# Recognition of cytochrome c-550 PedF by a nanobody

The target is cytochrome c-550 PedF from Arcobacteraceae: MKNLKKIALVVLATSTLAFGHGDVTPQAVETKGLEKVAADVIVNPFRDNEIAIEIGKSAYNTNCARCHGLGAVSGGVAPDLRALDPKDDDIDEYFVTKVMEGAVRNGNVYMPPFGEVLSSEAIWAIRSWVETLPTDDL

The binder is a nanobody with this starting sequence: QVQLVESGGGLVRPGGSLRLSCAASGSTDSIFLMGWYRQAPGKQRELVARILIRGTTKYADSVKGRFTISRDNAKNAVYLQMNSLKPEDTAVYYCNARAIGIREEEYWGQGTQVTVSS

Backbone model:
């Protein structure tokens, strides 16, 4: 009985250690109510769209918040997404490209690619929600 | 902490060509965009061309078909090939880089003079 408990505890500890570094598995997002967005769209088509903002909040919390922070307030692990200027089309293109491809430097994965799991609608919904967040502390 | 150094400016006859170079040094890993702006006397600084890290380009209408922006990621360098130069291309040309750290940061070179004259 004591040995079985110790074996089970060691298995749990080893399982948690195997996933102990920024490991985020992309999670699909339902986008009912949003118009289809072509994969080559590089400017946010849902800016100020209330449905997109609602979907984006949920999608962000599921896919992004572990690394980018609750309410998109960066803890220093990843960039503060509220700093991405919504008035700059080059920033929109950077955003969608970075989310689809992720971030890999010197063979290390700092952000997984989301492009095979998140639709364009979901990615732009996330951006649309982040654009509504307070930036006074930036 | 990015430093940009331009080279390749000079005096050239109308119809001639120049190639501008810009080398980035310092904390270059966060650069997502490099480009060229120009400022002629009495005018506002304007975008000439820019290139994103994935190679997507944008050009001012006045230079499309004549100018080509390219980059060499191994050298952290961007180039502007300027063909079929006209007197109205006379300006100081500035290298620009944009980076995302915790916040967006923008860097400028000191500029290189291009003069197109008979």
């Amino acid at each position: 009985m004591k040995n079985l408990k110790k074996i089970a505890l060691v298995v749990l500890a080893t399982s948690t250690l195997a996933f102990g570094h920024g490991d985020v598995t992309p999670q699909a997002v339902e986008t009912k109510g949003l118009e289809k967005v072509a994969a080559d769209v590089i400017v946010n088509p849902f800016r100020d769209n209330e449905i997109a903002i609602e979907i984006g909040k949920s999608a962000y919390n599921t896919n992004c918040a572990r690394c980018h922070g609750l309410g998109a307030v960066s803890g220093g692990v990843a960039p503060d997404l509220r700093a991405l200027d919504p008035k700059d089309d080059d920033i929109d293109e950077y955003f969608v490209t970075k989310v689809m491809e992720g971030a890999v430097r010197n063979g290390n994965v700092y952000m997984p690619p989301f492009g095979e799991v998140l639709s364009s609608e979901a990615i732009w919904a996330i951006r649309s929600w982040v654009e509504t967040l307070p930036t006074d502390d930036l | 902490q990015v430093q940009l150094v331009e080279s390749g400016g000079g005096l050239v006859r109308p119809g001639g060509s120049l190639r501008l170079s810009c080398a980035a040094s310092g904390s270059t890993d966060s650069i997502f965009l490099m480009g060229w702006y120009r400022q002629a006397p009495g005018k506002q600084r304007e975008l000439v061309a820019r290139i994103l890290i994935r190679g997507t380009t944008k050009y001012a209408d006045s230079v499309k078909g004549r100018f080509t922006i390219s980059r060499d990621n191994a050298k952290n360098a961007v180039y502007l090939q300027m063909n079929s130069l006209k007197p109205e291309d006379t300006a100081v040309y500035y290298c620009n880089a944009r980076a995302i750290g915790i916040r967006e940061e923008e860097y400028w070179g000191q500029g290189t003079q291009v003069t197109v004259s008979s």

## The site

The site centres on a helical stretch of the target, where acidic Asp90, Glu93 and Glu101 lie among Ile91, Tyr94 and Thr97. Target loops add Gly76, Asp88 and Leu138. The nanobody meets this surface with its binding loops, CDR1, CDR2 and CDR3. Numbering is sequential along each chain and follows no antibody scheme.

All structures and outcomes here are computed predictions for the interface, not measurements. Each step makes one mutation in the current lead, the best design up to that point, and only mutations that come out ahead are carried forward.

## Step 1: R98L

R98L, in CDR3, comes out far behind the starting design in the prediction. Arg98 forms a salt bridge with target Asp88, which uncharged leucine cannot do. The mutant cannot be placed reliably on the target, suggesting that this charge pair helps anchor the nanobody.

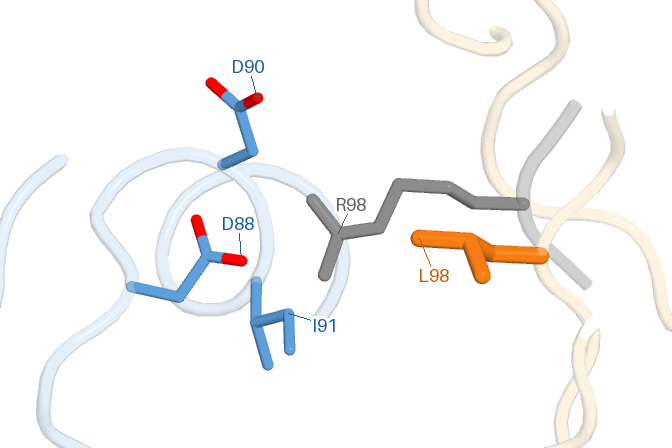
R98L is shown with the old side chain in gray, the new one in orange, and target Asp88, Asp90 and Ile91 in blue. The close-ups each come from a single predicted structure, whose polar contacts are dashed; some don't hold up in repeat predictions, and the text doesn't count them.

## Step 2: L33A

L33A, in CDR1, comes out ahead in the prediction and becomes the current lead. Leu33 rests against target Asp90, whereas alanine makes no consistent contact. Withdrawing a greasy side chain from a carboxylate may leave more room for water or charged partners.

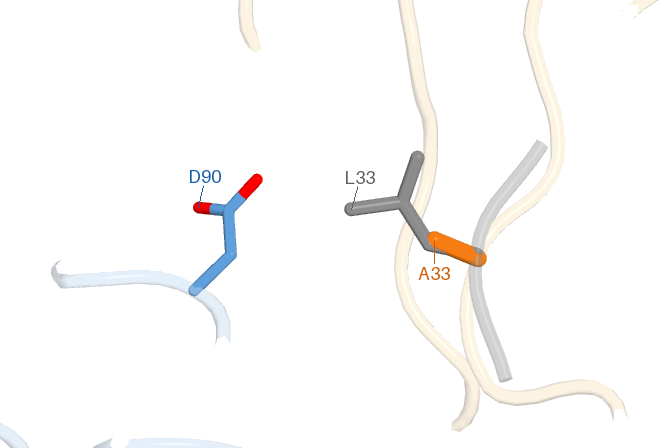
L33A is shown beside target Asp90.

## Step 3: R54F

With R54F in CDR2, the prediction is about level, so arginine stays. Phenylalanine gives up the salt bridge to target Glu101, keeps contact with target Thr97 and reaches target Tyr94, as binder Ile53 now does too. The added packing may offset the lost charge pair.

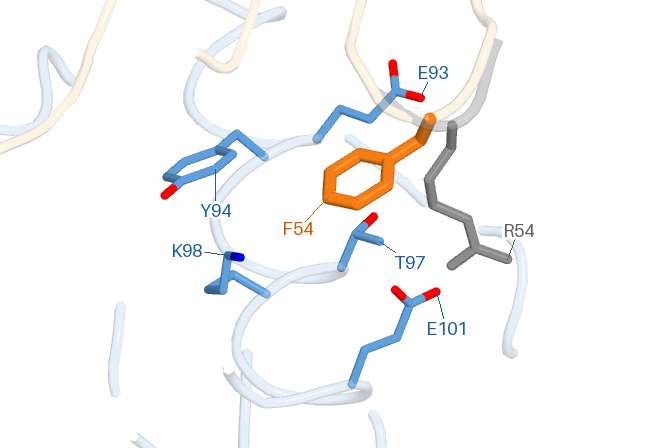
R54F is shown with target residues including Tyr94, Thr97 and Glu101.

## Step 4: I102V

The CDR3 mutation I102V comes out behind. The main-chain hydrogen bond with target Asp80 survives, but the shorter side chain no longer reaches target Gly76, and binder Thr56 stops packing against target Glu93. Isoleucine's extra carbon seems useful for meeting the target loop.

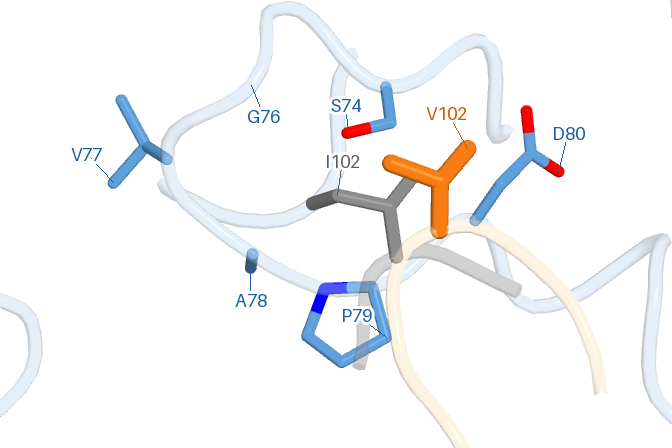
I102V is shown with target Ser74 and Gly76 through Asp80.

## Step 5: D29V

D29V, in CDR1, falls far behind in the prediction. In the current lead, Asp29 lies against Arg105 on a target strand and forms a salt bridge with it. Valine yields no dependable model of the complex, plausibly because it cannot complement that positive charge.

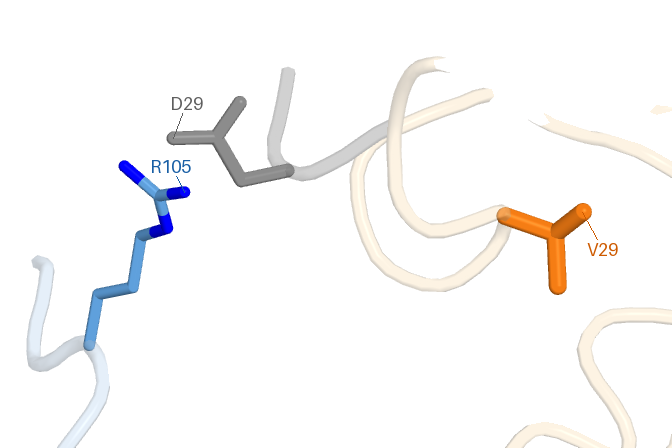
The D29V variant is laid onto the earlier design's pose, beside target Arg105.

## Step 6: E104P

E104P, in CDR3, comes out ahead and joins L33A in the current lead. Glu104 only grazes target Ile91, while proline settles against target Ala83. Binder Phe32 also gains contact with target Asp90, and binder Ile102 with target Val77 and Ala78. Proline removes a negative charge near an acidic surface, and its ring may hold CDR3 in a shape that fits better.

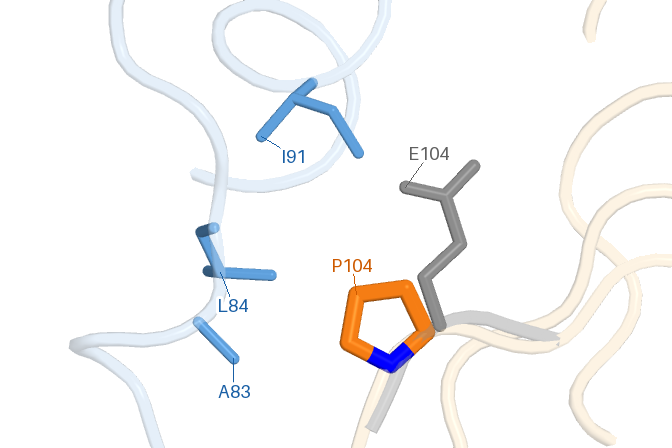
E104P is shown with target Ala83, Leu84 and Ile91.

## Step 7: I100V

The prediction puts I100V, in CDR3, behind the current lead. Both side chains contact target Pro79, Leu84 and Tyr94, so the partners alone do not explain the result. Valine may simply fill this hydrophobic patch less completely.

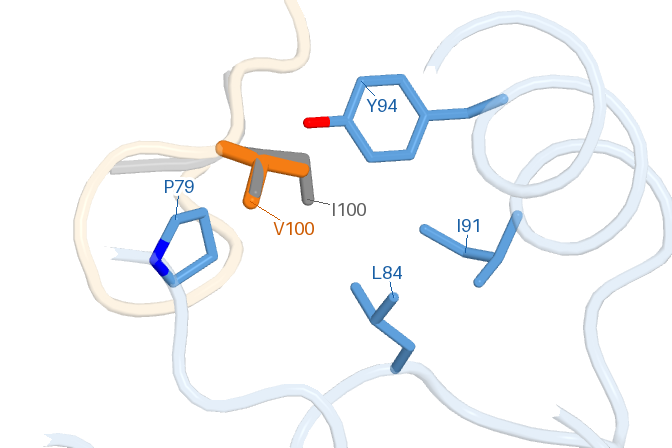
I100V is shown among target Pro79, Leu84, Ile91 and Tyr94.

## Step 8: R103H

R103H, in CDR3, comes out far behind. Arg103 hydrogen-bonds to the backbone of target Asp137 and lies against target Leu138. Histidine loses these contacts and merely brushes target Ala83, while binder Ile102 parts from target Val77. Histidine is probably too short to reach the end of the target chain.

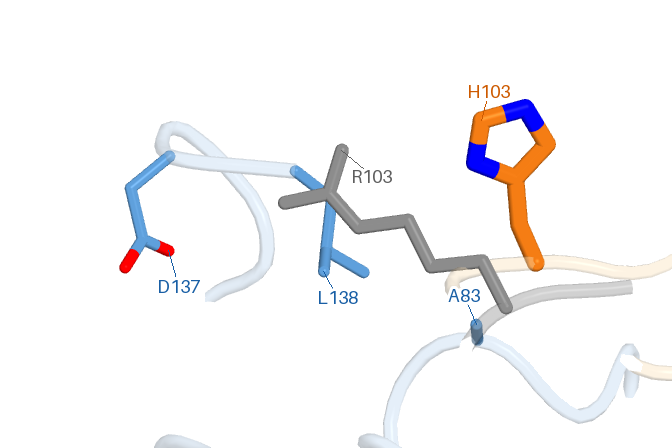
R103H is shown with target Ala83, Asp137 and Leu138.

## Step 9: R50G

R50G, in CDR2, leaves the design far behind in the prediction. The salt bridge from Arg50 to target Asp90 disappears, and glycine finds no lasting partner. Binder Lys58 pairs with that aspartate instead, but does not make up the loss. Glycine may also loosen the base of the loop.

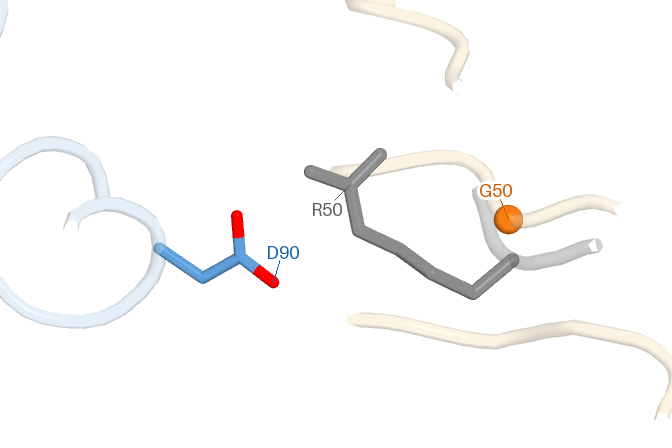
R50G is shown beside target Asp90.

## Step 10: I53K

The CDR2 mutation I53K comes out ahead and is carried forward with L33A and E104P. Neither isoleucine nor lysine holds a contact with the target, although binder Arg50 now packs against target Asp90 in addition to bridging it. The cause is uncertain, but an added positive charge may suit the acidic surface from a distance.

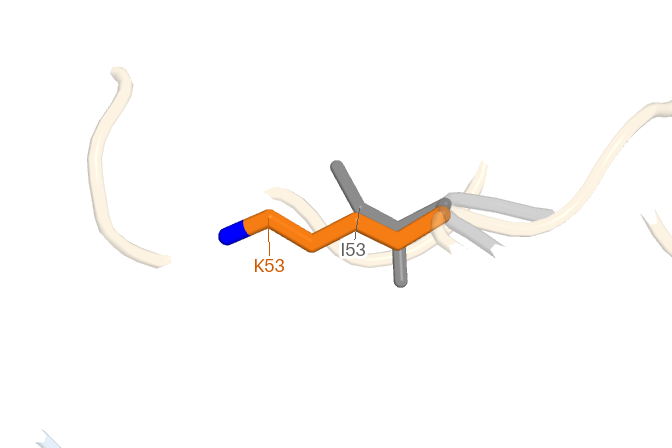
I53K is shown with no target residue close enough to be drawn.

## Step 11: I100Y

With I100Y in CDR3, the design comes out far behind. Tyrosine keeps the contacts with target Pro79, Leu84 and Tyr94 and adds a hydrogen bond to the backbone of target Asp80, but binder Phe32 loses target Asp90. The bulky ring may disturb nearby packing by more than the new bond repays.

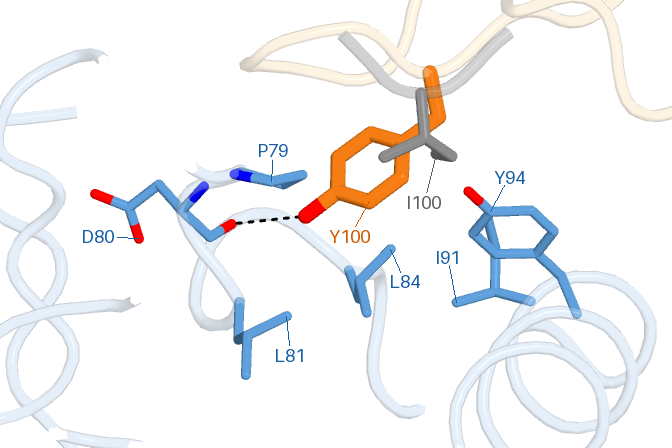
I100Y is shown with target residues including Pro79, Asp80, Leu84 and Tyr94.

## Step 12: P104M

P104M, in CDR3, lands far behind in the prediction. Methionine contacts target Ile91 in place of Ala83, and binder Arg103 loses its hydrogen bond to the backbone of target Asp137. A nonpolar side chain is evidently not enough, which points to proline's shape or rigidity.

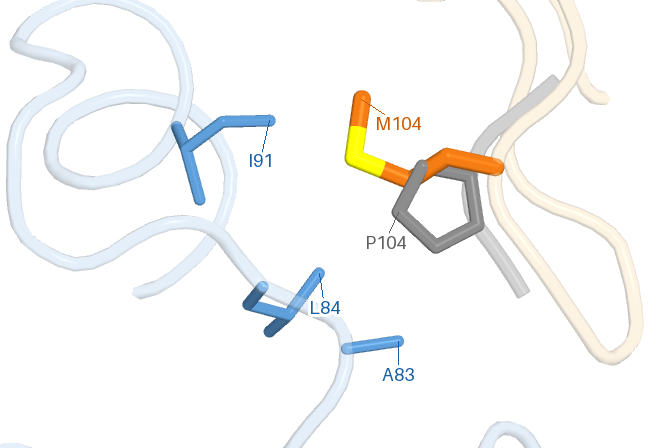
P104M is shown with target Ala83, Leu84 and Ile91.

## Step 13: R98N

R98N, in CDR3, comes out far behind. In the current lead, Arg98 forms salt bridges with target Asp88 and Asp90. Asparagine is polar but short and neutral, and like leucine it leaves the nanobody's placement uncertain. The position appears to need charge and reach.

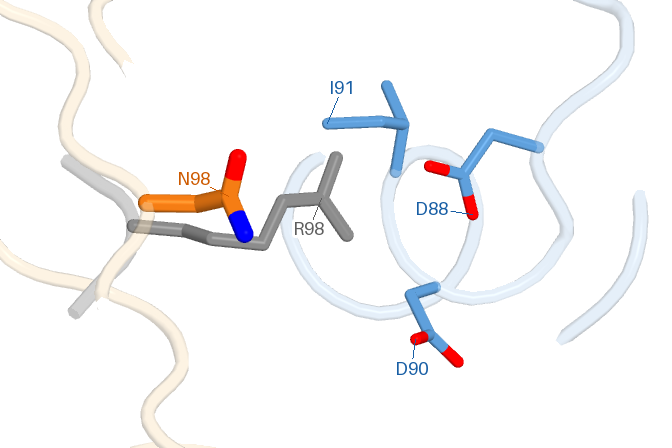
R98N is shown with target Asp88, Asp90 and Ile91.

## Step 14: P104E

P104E restores the original CDR3 residue and comes out far behind. Contact with target Ala83 gives way to a glancing touch on target Ile91. Binder Arg54, Ile100 and Ile102 also lose their links to target Glu101, Leu84 and Gly76, respectively. Such scattered losses fit the idea that proline organizes the interface beyond its own position.

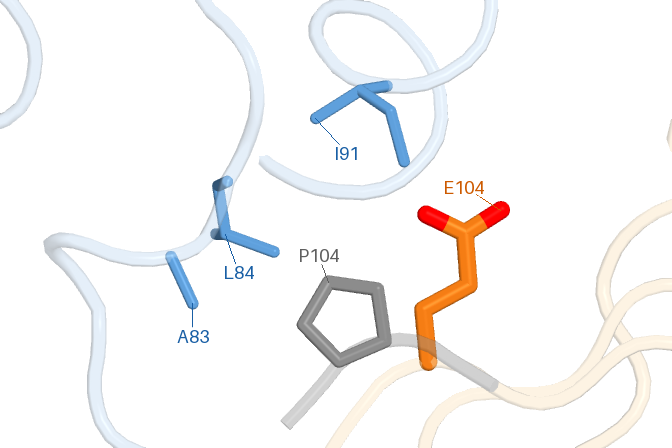
P104E is shown with target Ala83, Leu84 and Ile91.

## Step 15: L52G

The prediction places L52G, in CDR2, far behind. Leu52 lies against target Asp90 and Glu93, which glycine hardly reaches. Binder Ala33 now meets target Asp90, and binder Lys53 meets target Tyr94 and Thr97. However, binder Asp29 and Thr56 stop packing against target Arg105 and Glu93, respectively, and binder Arg54 loses its bridge to target Glu101. Leucine may act as a spacer that keeps the surfaces aligned.

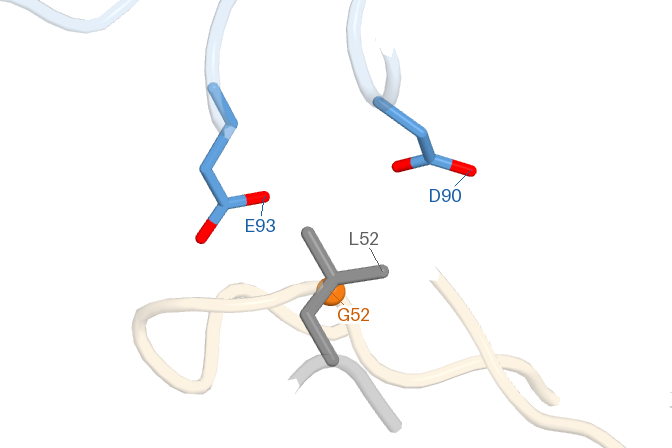
L52G is shown with target Asp90 and Glu93.

## Step 16: T56F

T56F, in CDR2, comes out far behind in the prediction. Phenylalanine still touches target Glu93 but lacks the hydroxyl to hydrogen-bond with it. Binder Arg54 also loses target Glu101, and binder Arg103 loses target Asp137 and Leu138. Both the missing bond and the extra bulk may contribute.

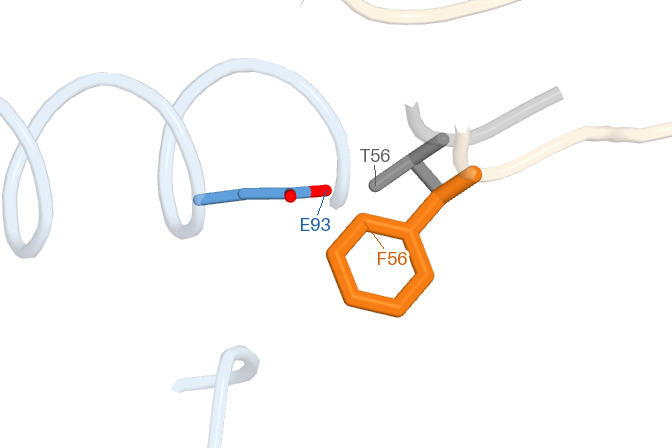
T56F is shown beside target Glu93.

## Step 17: F32N

The CDR1 mutation F32N falls far behind. Phe32 sits against Asp90, Ile91 and Tyr94 on the target helix, and with asparagine no trustworthy arrangement of the complex emerges. A small amide probably cannot replace the ring's broad nonpolar surface.

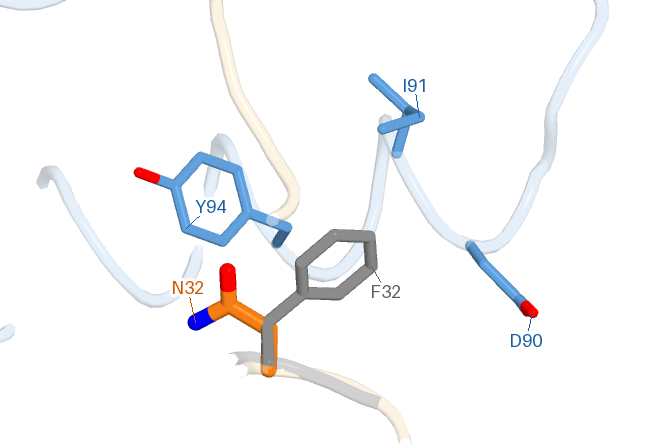
The F32N variant is laid onto the earlier design's pose, with target Asp90, Ile91 and Tyr94.

## Step 18: I100L

I100L, in CDR3, comes out far behind. Leucine keeps target Leu84 and Tyr94 but misses target Pro79, and binder Phe32 loses target Asp90. Since leucine matches isoleucine in size, branching seems to matter. Valine, which branches next to the backbone as isoleucine does, suffers a smaller setback than leucine or tyrosine.

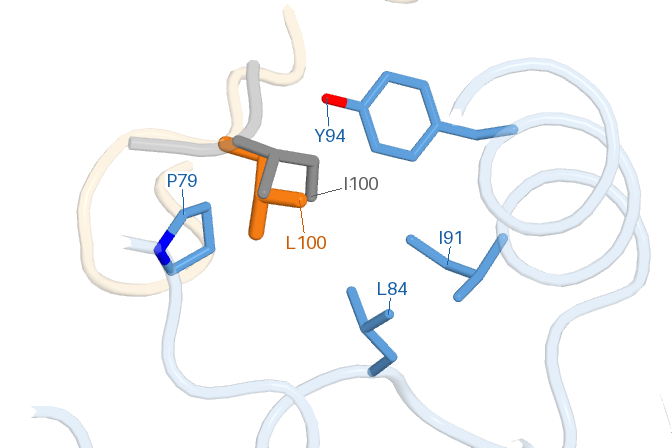
I100L is shown among target Pro79, Leu84, Ile91 and Tyr94.

## The resulting design

The best design carries L33A, I53K and E104P. It comes out far ahead of the start, and its interface is predicted with confidence.

Its sequence is: QVQLVESGGGLVRPGGSLRLSCAASGSTDSIFAMGWYRQAPGKQRELVARILKRGTTKYADSVKGRFTISRDNAKNAVYLQMNSLKPEDTAVYYCNARAIGIRPEEYWGQGTQVTVSS

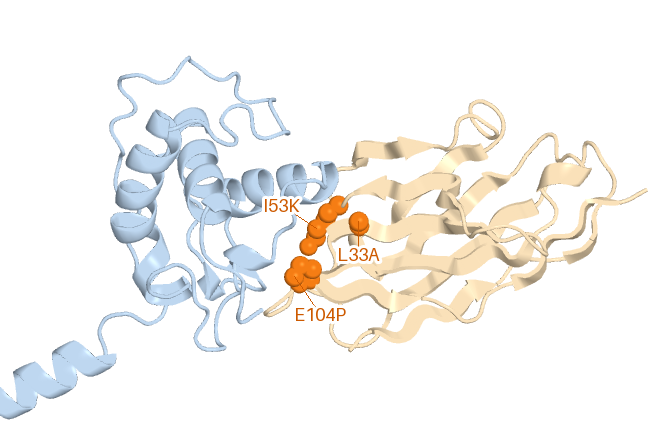
The whole final complex is shown with the target in pale blue, the binder in pale orange, and side chains that differ from the start as orange spheres.

## What this target wants from a binder

The predictions favor complementary charges: binder Arg98 and Arg50 at the target's Asp88 and Asp90 patch, and binder Asp29 opposite target Arg105. They also favor a small hydrogen-bond donor at binder position 56 for target Glu93, and a long one at 103 for the backbone of target Asp137. Binder position 54 accepts arginine or phenylalanine, while lysine is preferred to isoleucine at 53.

For packing, the predictions favor the binder's aromatic Phe32 and aliphatic Leu52 against the target helix, its Ile100 and Ile102 against the adjoining loops, and its rigid Pro104 beside target Ala83. A small residue suits binder position 33.

They disfavor neutralizing binder positions 29, 50 and 98, trimming the side chains that carry the packing, adding bulky rings at 56 or 100, and changing the branching at 100. A new contact is no assurance of better predicted binding when established ones are lost along with it.